# Refining a minibinder against PqqD

The starting design is an 81-residue minibinder that lies along an exposed sheet of its target, coenzyme PQQ synthesis protein D (PqqD) from Paenibacillus. Every structure and binding effect here is computed, not measured.

Target sequence: MASYIHKEKFEVLELDGESVILNADAFMVTTLNEVGSFCWSLLHEPCTIRQMIQTVQTHYAVEDESIEQDIEQFVTHLMDCGLIRHAS

Starting binder: MVSVREIIRFLRLLLEILKARGGDIPAALVFEEEIRAAIESDEDEEAVRRFLSKLLRRVLREFFKQAPEEENPFYRTFKLL

A model of the two together, with the target as the first chain:
Amino acid sequence: MASYIHKEKFEVLELDGESVILNADAFMVTTLNEVGSFCWSLLHEPCTIRQMIQTVQTHYAVEDESIEQDIEQFVTHLMDCGLIRHAS
Amino acid sequence: MVSVREIIRFLRLLLEILKARGGDIPAALVFEEEIRAAIESDEDEEAVRRFLSKLLRRVLREFFKQAPEEENPFYRTFKLL
Repeated sequence: MASYIHKEKFEVLELDGESVILNADAFMVTTLNEVGSFCWSLLHEPCTIRQMIQTVQTHYAVEDESIEQDIEQFVTHLMDCGLIRHAS
Repeated sequence: MVSVREIIRFLRLLLEILKARGGDIPAALVFEEEIRAAIESDEDEEAVRRFLSKLLRRVLREFFKQAPEEENPFYRTFKLL
């Protein structure tokens, strides 16, 4: 299973459980809601999509399968934006 | 808890990028003056932090008006350029 980790070179600001990430080199800003910010915090260490899904489901006491799709799309988006990388 | 200094640093970085691209000068002028007012304020630190947090959210909201709507609620991304 592929694991992911965020890159450490971005300016990140946390406000009320939400996050704002500035990629100055790409001239991009990404905001994360509370759940997105929680997922982002898990990526301080290598994390697989399966581990992230399980951690989110446990933390928020949810069993909804739609969260799995949201997390998969989220990780794909962060990869596309260059905010995370594969962990080796 | 985010500090006043961290919010000001982030706002100044955003302002520098906006000035470098040469567009949207009115938005830059608005928050540059409000940053200066916050630095010079006699208000307590928590009041200043709330003011700057609201300022940052307002600035981001203005820029995201031009961004496409996302299906996923976790994130929104837009290009400053």

The binder's second strand pairs with the backbone of target Phe27, Val29 and Thr31, while its first helix covers the sheet's face. Just before that strand, binder Phe74 tucks between the target's helices. Below, residues belong to the binder unless labelled as the target's.

## Step 1: R57Y and F74I

Arg57 forms salt bridges with target Asp16 and Glu18, and Phe74 fills the pocket between the helices. Changing both is predicted to be neutral, so the start remains the baseline. Tyr57 trades the bridges for target Leu15, and Ile74 loses target Gly36 and Ile67. New contacts elsewhere may compensate.

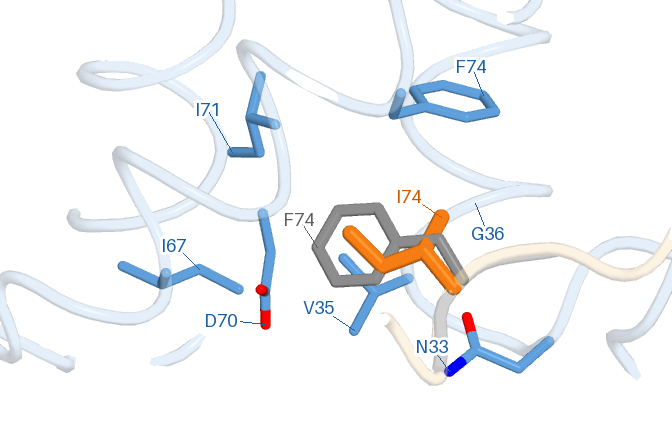
F74I among target Val35, Ile71 and Phe74, with the old side chain gray, the new one orange and the target's residues blue. The close-ups each come from a single predicted structure, whose polar contacts are dashed; only those that persist from model to model count as bonds in the text.

## Step 2: L14N, Y75F and R76Q

Leu14 grazes target Leu22 and Val29, Tyr75 rests against target Phe74 and His77, and Arg76 pairs with target Thr31. The variant ranks far worse. Phe75 adds contacts and Gln76 keeps the pairing, so suspicion falls on Asn14, a polar group facing a greasy surface.

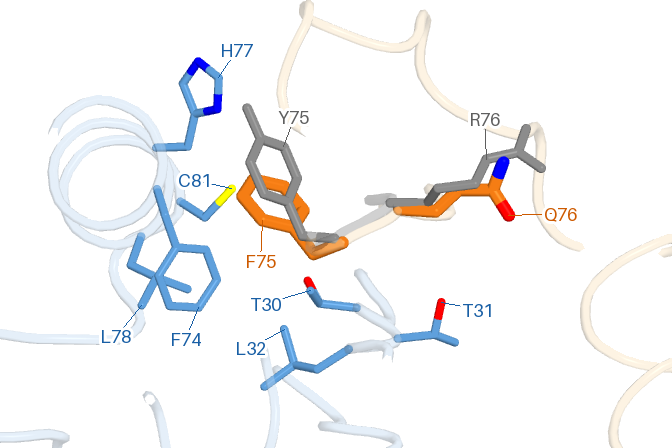
Y75F and R76Q near target Thr31, Phe74 and His77.

## Step 3: L14F, Y75R and L80M

Leu14 and Tyr75 change again, along with Leu80, which touches target Phe27 and Val29. By the model, this design is much less likely to bind. Arg75 hydrogen-bonds to target His77 but brings charge beside hydrophobic residues. Phe14 and Met80 reach further across the sheet, possibly displacing Ile17, which loses target Leu22 and Phe27.

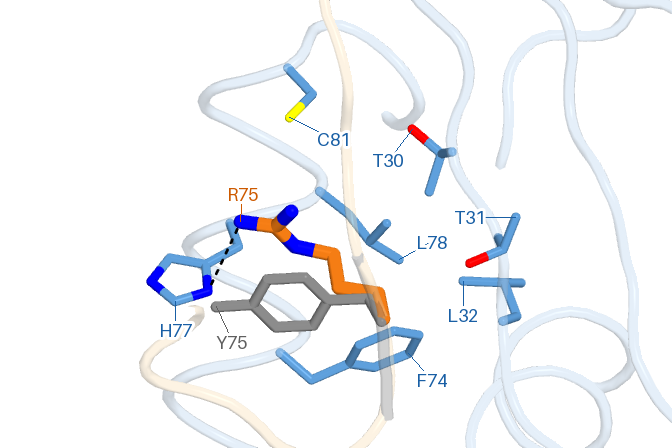
Y75R beside target Thr30, Phe74 and His77.

## Step 4: I17L, Y75F and F78Y

Ile17 touches target Leu22, Ala24 and Phe27, Tyr75 meets target Phe74 and His77, and Phe78 covers target Val29. The combination is predicted to be beneficial and becomes the baseline. Leu17 gives up target Leu22, Phe75 keeps its partners, and Tyr78 extends to target Thr31. That wider coverage may help, though no change is isolated.

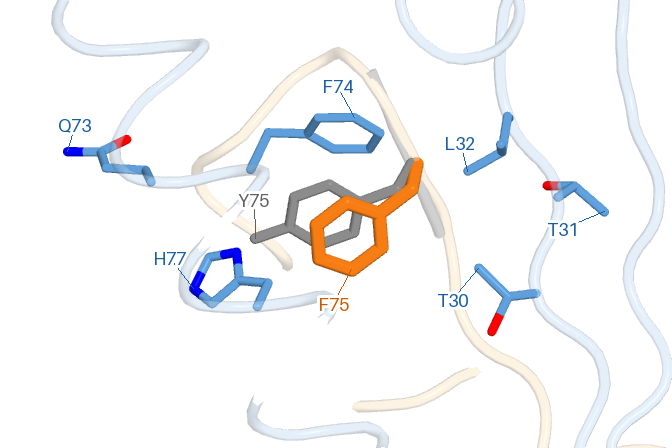
Y75F beside target Phe74 and His77.

## Step 5: L80M and L81N

Leu80 pairs with and leans against target Phe27, while Leu81 now has no lasting contact. The result ranks better, and both changes join the baseline. Met80 does what leucine did and Asn81 finds no steady partner, so the contacts do not explain the gain.

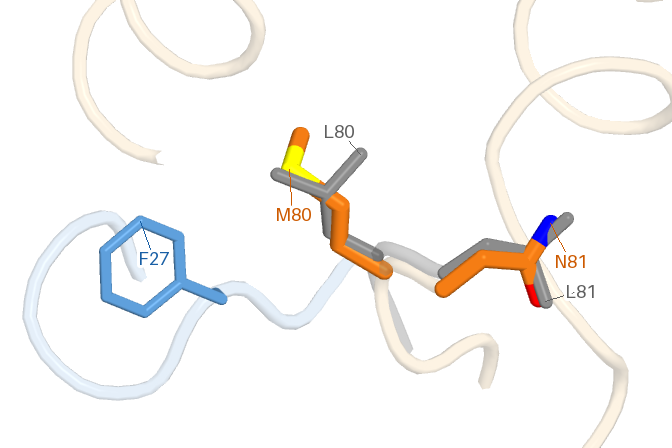
L80M and L81N near target Phe27.

## Step 6: F10M, R61D and R76T

Phe10 spreads over target Glu11, Val12, Leu13, Val20 and Leu22. Arg61 has no stable target partner, and Arg76 pairs with target Thr31. The changes are predicted to be harmful. Met10 and Thr76 keep the same partners, though flexible methionine may cover the patch less snugly than a flat ring.

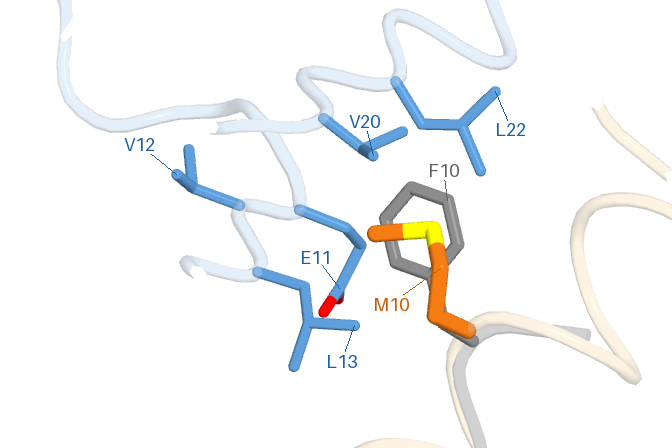
F10M over target Glu11, Leu13, Val20 and Leu22.

## Step 7: F10M and R76T

The same changes at the sheet face and paired strand return, with Arg61 intact. This also ranks worse than the baseline, so the penalty does not require R61D. Both positions again keep their contacts, leaving the cause unresolved.

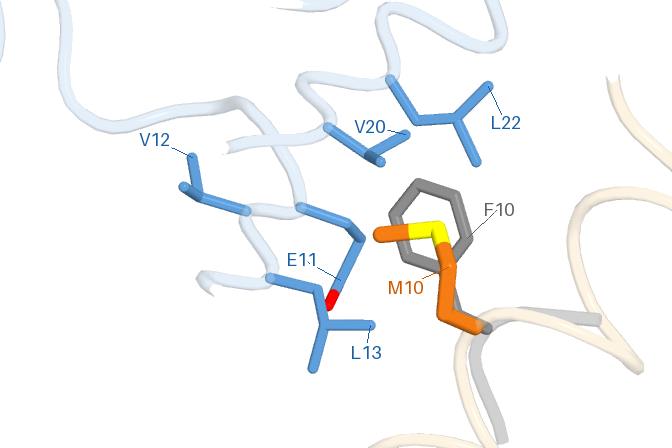
F10M against target Val12, Leu13 and Val20.

## Step 8: I7V and K79N

Ile7 touches target Leu13 and Leu15, and Lys79 lies against target Met28. The model finds binding less likely. Asn79 retains its contact, but the shorter Val7 scarcely reaches either leucine, suggesting that lost hydrophobic packing is the cost.

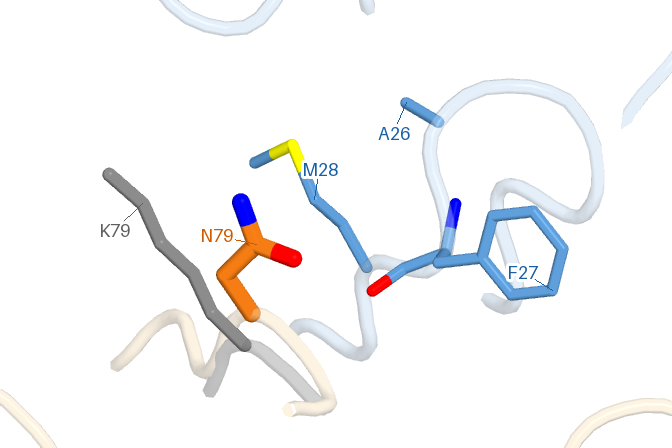
K79N near target Ala26, Phe27 and Met28.

## Step 9: I7V, F10M and R76T

Ile7 and Phe10 share target Leu13, while Arg76 pairs with target Thr31. Replacing all three is predicted to be deleterious. Met10 and Thr76 hold their contacts, and Val7 only brushes target Leu13, again consistent with looser packing on the sheet.

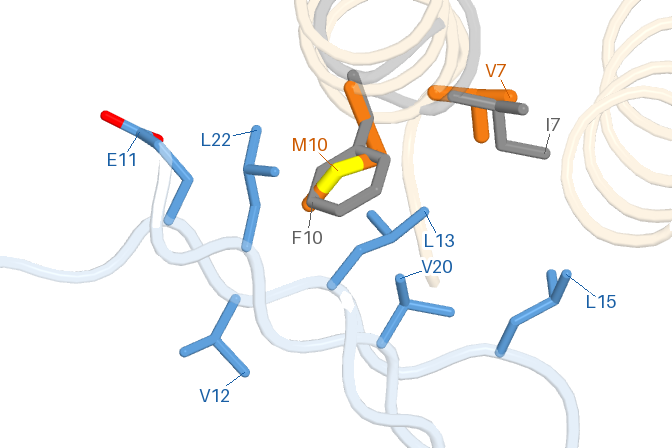
F10M and I7V over target Leu13, Leu15 and Val20.

## Step 10: R76K and Y78H

Arg76 and Tyr78 both pair with the target's strand, and the tyrosine also covers target Val29 and Thr31. The design ranks worse. The backbone bonds survive, but His78 loses that packing, probably because its ring is smaller and more polar.

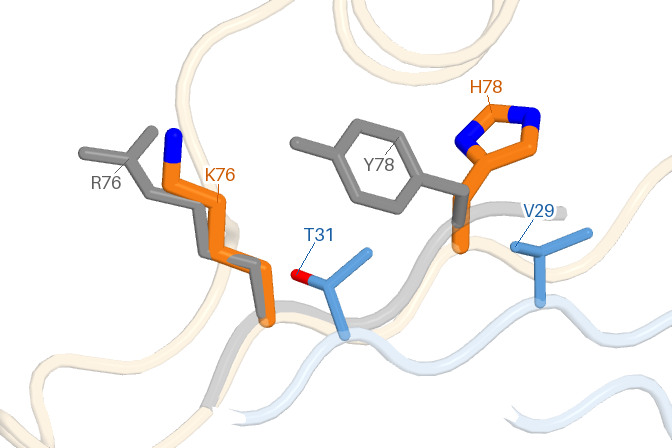
Y78H and R76K opposite target Val29 and Thr31.

## Step 11: K19A, L29A and N72G

Lys19 and Leu29 have no lasting target contacts, whereas Asn72 hydrogen-bonds to the backbone of target Asp70 and touches target Phe74. The predicted effect is harmful. Gly72 loses both interactions and may loosen the loop, although the alanines could also affect the binder's fold.

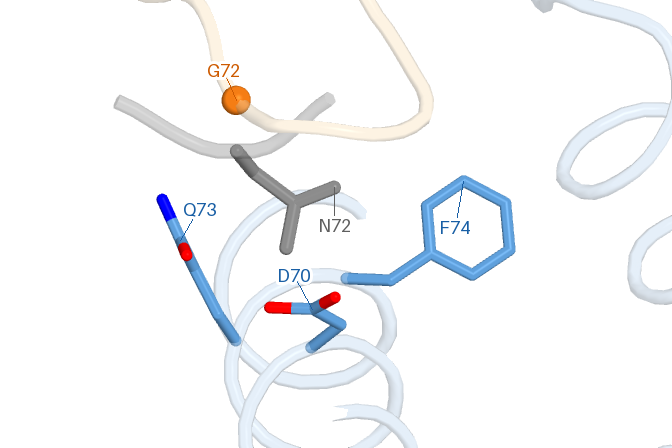
N72G near target Asp70, Gln73 and Phe74.

## Step 12: L14S, E70F and T77N

Leu14 touches target Leu22. Glu70 grazes target His77, to which Thr77 hydrogen-bonds. This set is predicted to be strongly deleterious. Phe70 settles against the histidine, but Asn77 loses its bond, Ser14 hardly reaches the sheet, and Tyr78 no longer pairs with target Val29. Both helix and strand seem disturbed.

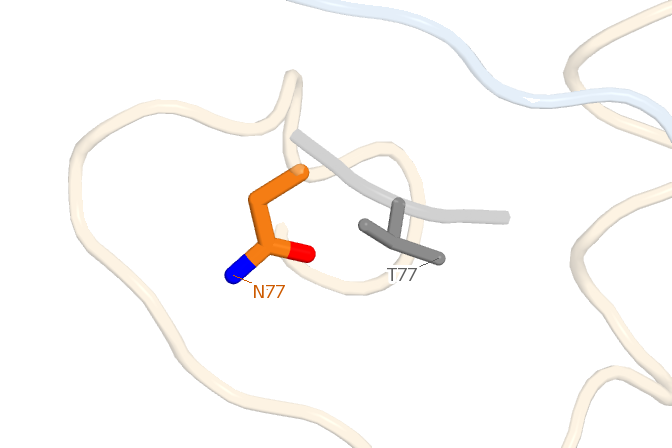
T77N with the old binder overlaid on the new pose, and no target residue near enough to draw.

## Step 13: F74Y and R76Q

Phe74 occupies the pocket and pairs with target Asn33, as Arg76 does with target Thr31. The changes are predicted to be harmless, and the baseline stays. Both backbone bonds persist, and Tyr74 keeps every pocket contact except target Ile67. The arginine's charge appears dispensable here.

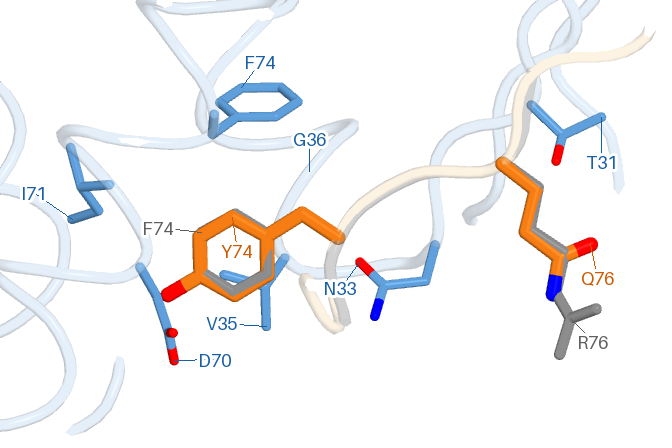
F74Y and R76Q with target Thr31, Asn33, Val35 and Ile71.

## Step 14: N72F and Y78L

Asn72 ties the loop to target Asp70, and Tyr78 spans target Val29 and Thr31. Binding becomes much less likely, by the model. Phe72 touches target His77 but cannot make the side-chain hydrogen bond, and Leu78 keeps only its backbone pairing. The two losses may add up.

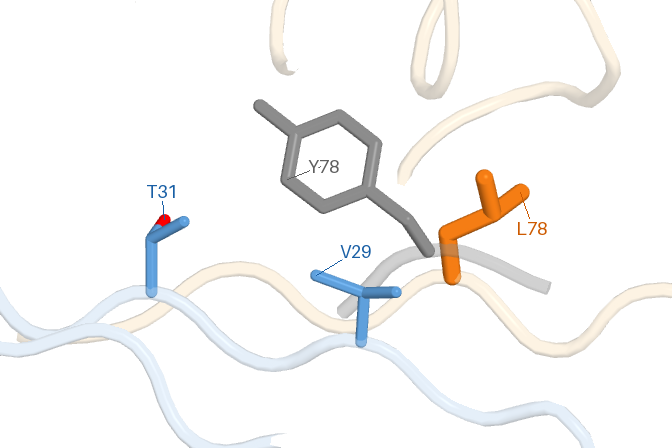
Y78L opposite target Val29 and Thr31.

## Step 15: L56Y and K79T

Leu56 skims target Leu13, Leu15 and Val20, while Lys79 contacts target Met28. The variant ranks about level with the baseline and is not kept. Tyr56 rests on target Leu15 and Val20, but Thr79 makes only glancing contact and Val2 and Ile7 lose some packing. Gains and losses plausibly cancel.

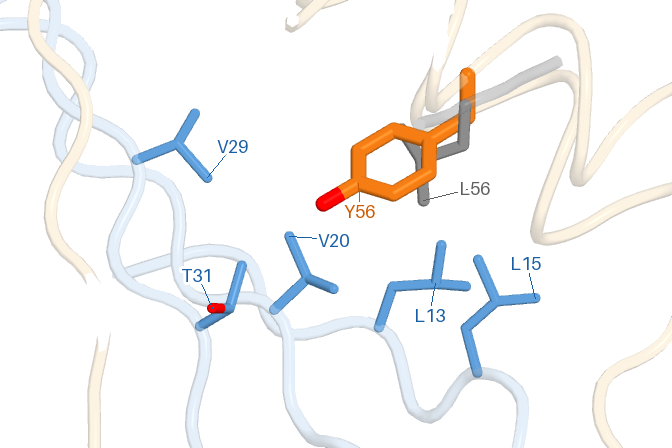
L56Y near target Leu13, Leu15 and Val20.

## Step 16: F10V and K79Y

Phe10 covers its broad sheet patch, and Lys79 meets target Met28. Together the changes are predicted to be very harmful. Tyr79 keeps its partner, but Val10 reaches only target Leu13 and Leu22, making the smaller side chain the likelier cause.

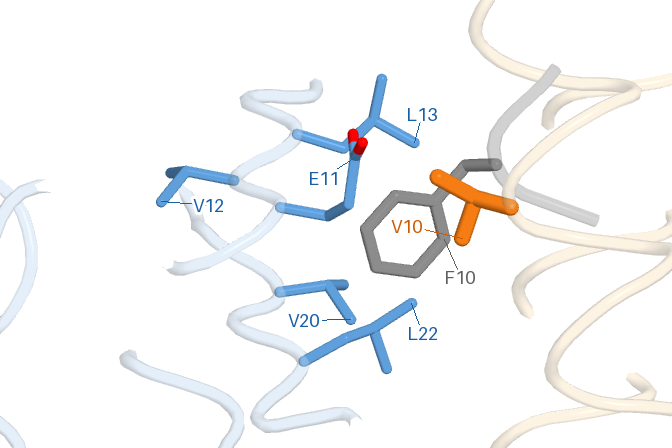
F10V over target Leu13, Val20 and Leu22.

## Step 17: F74W and Y78E

Phe74 sits between the target's helices, and Tyr78 lies over its strand. The design ranks worse. Trp74 adds packing against target Asn33 and Cys39 while losing target Ile67, and Glu78 retains only its backbone bond. Glutamate probably suits target Val29 poorly, though tryptophan's bulk may contribute.

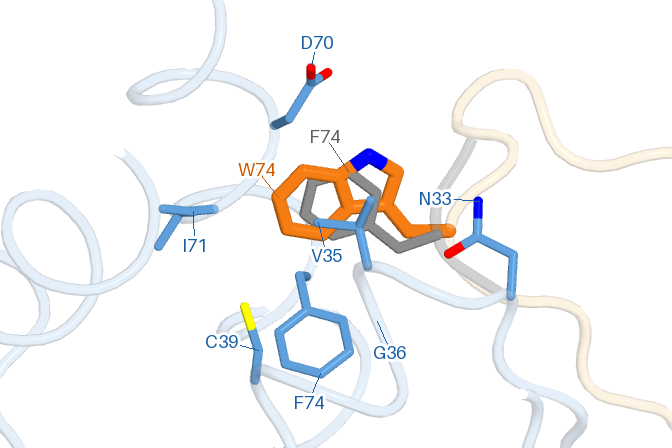
F74W among target Asn33, Cys39, Ile71 and Phe74.

## Step 18: F74V, R76S and Y78I

Phe74, Arg76 and Tyr78 pair with target Asn33, Thr31 and Val29, respectively. Changing all three ranks far worse. The replacements merely brush the target, and their backbone bonds disappear, suggesting that strand pairing needs support from side-chain packing.

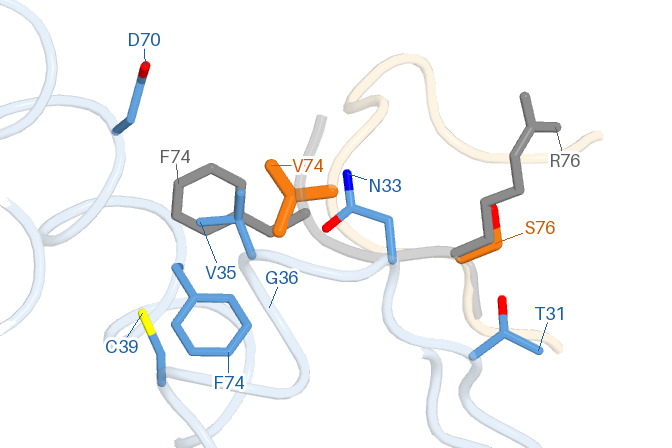
F74V and R76S near target Thr31, Asn33 and Gly36.

## The final design: I17L, Y75F, F78Y, L80M and L81N

The best design comes from step 5 and includes the changes from step 4. It ranks better than the start, with a confidently predicted interface.

Final binder: MVSVREIIRFLRLLLELLKARGGDIPAALVFEEEIRAAIESDEDEEAVRRFLSKLLRRVLREFFKQAPEEENPFFRTYKMN

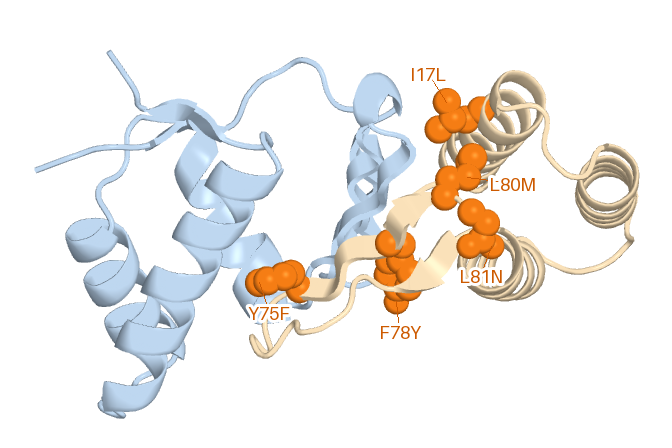
The final complex, with the target pale blue, the binder pale orange and the changed side chains as orange spheres.

## What PqqD wants from a binder

The predictions favor a strand and adjoining loop paired with the backbone from target Phe27 to Asn33. Position 74 suits a large hydrophobic side chain: the best design uses phenylalanine, while tyrosine and isoleucine appear tolerated. Tyrosine is favored at 78, covering target Val29 and Thr31. Asn72 and Thr77 supply hydrogen bonds, and Phe75 and Met80 rest against target aromatics.

On the sheet face, the predictions favor broad hydrophobic coverage from Ile7, Phe10, Leu14 and Leu17. The charges at 57, 76 and 79 seem less important.

Designs rank lower with smaller residues at 7 or 10, polar ones at 14, arginine at 75, replacements for Asn72 or Thr77, or histidine, glutamate, leucine or isoleucine at 78. Because every step combines changes, these single-position preferences remain inferences.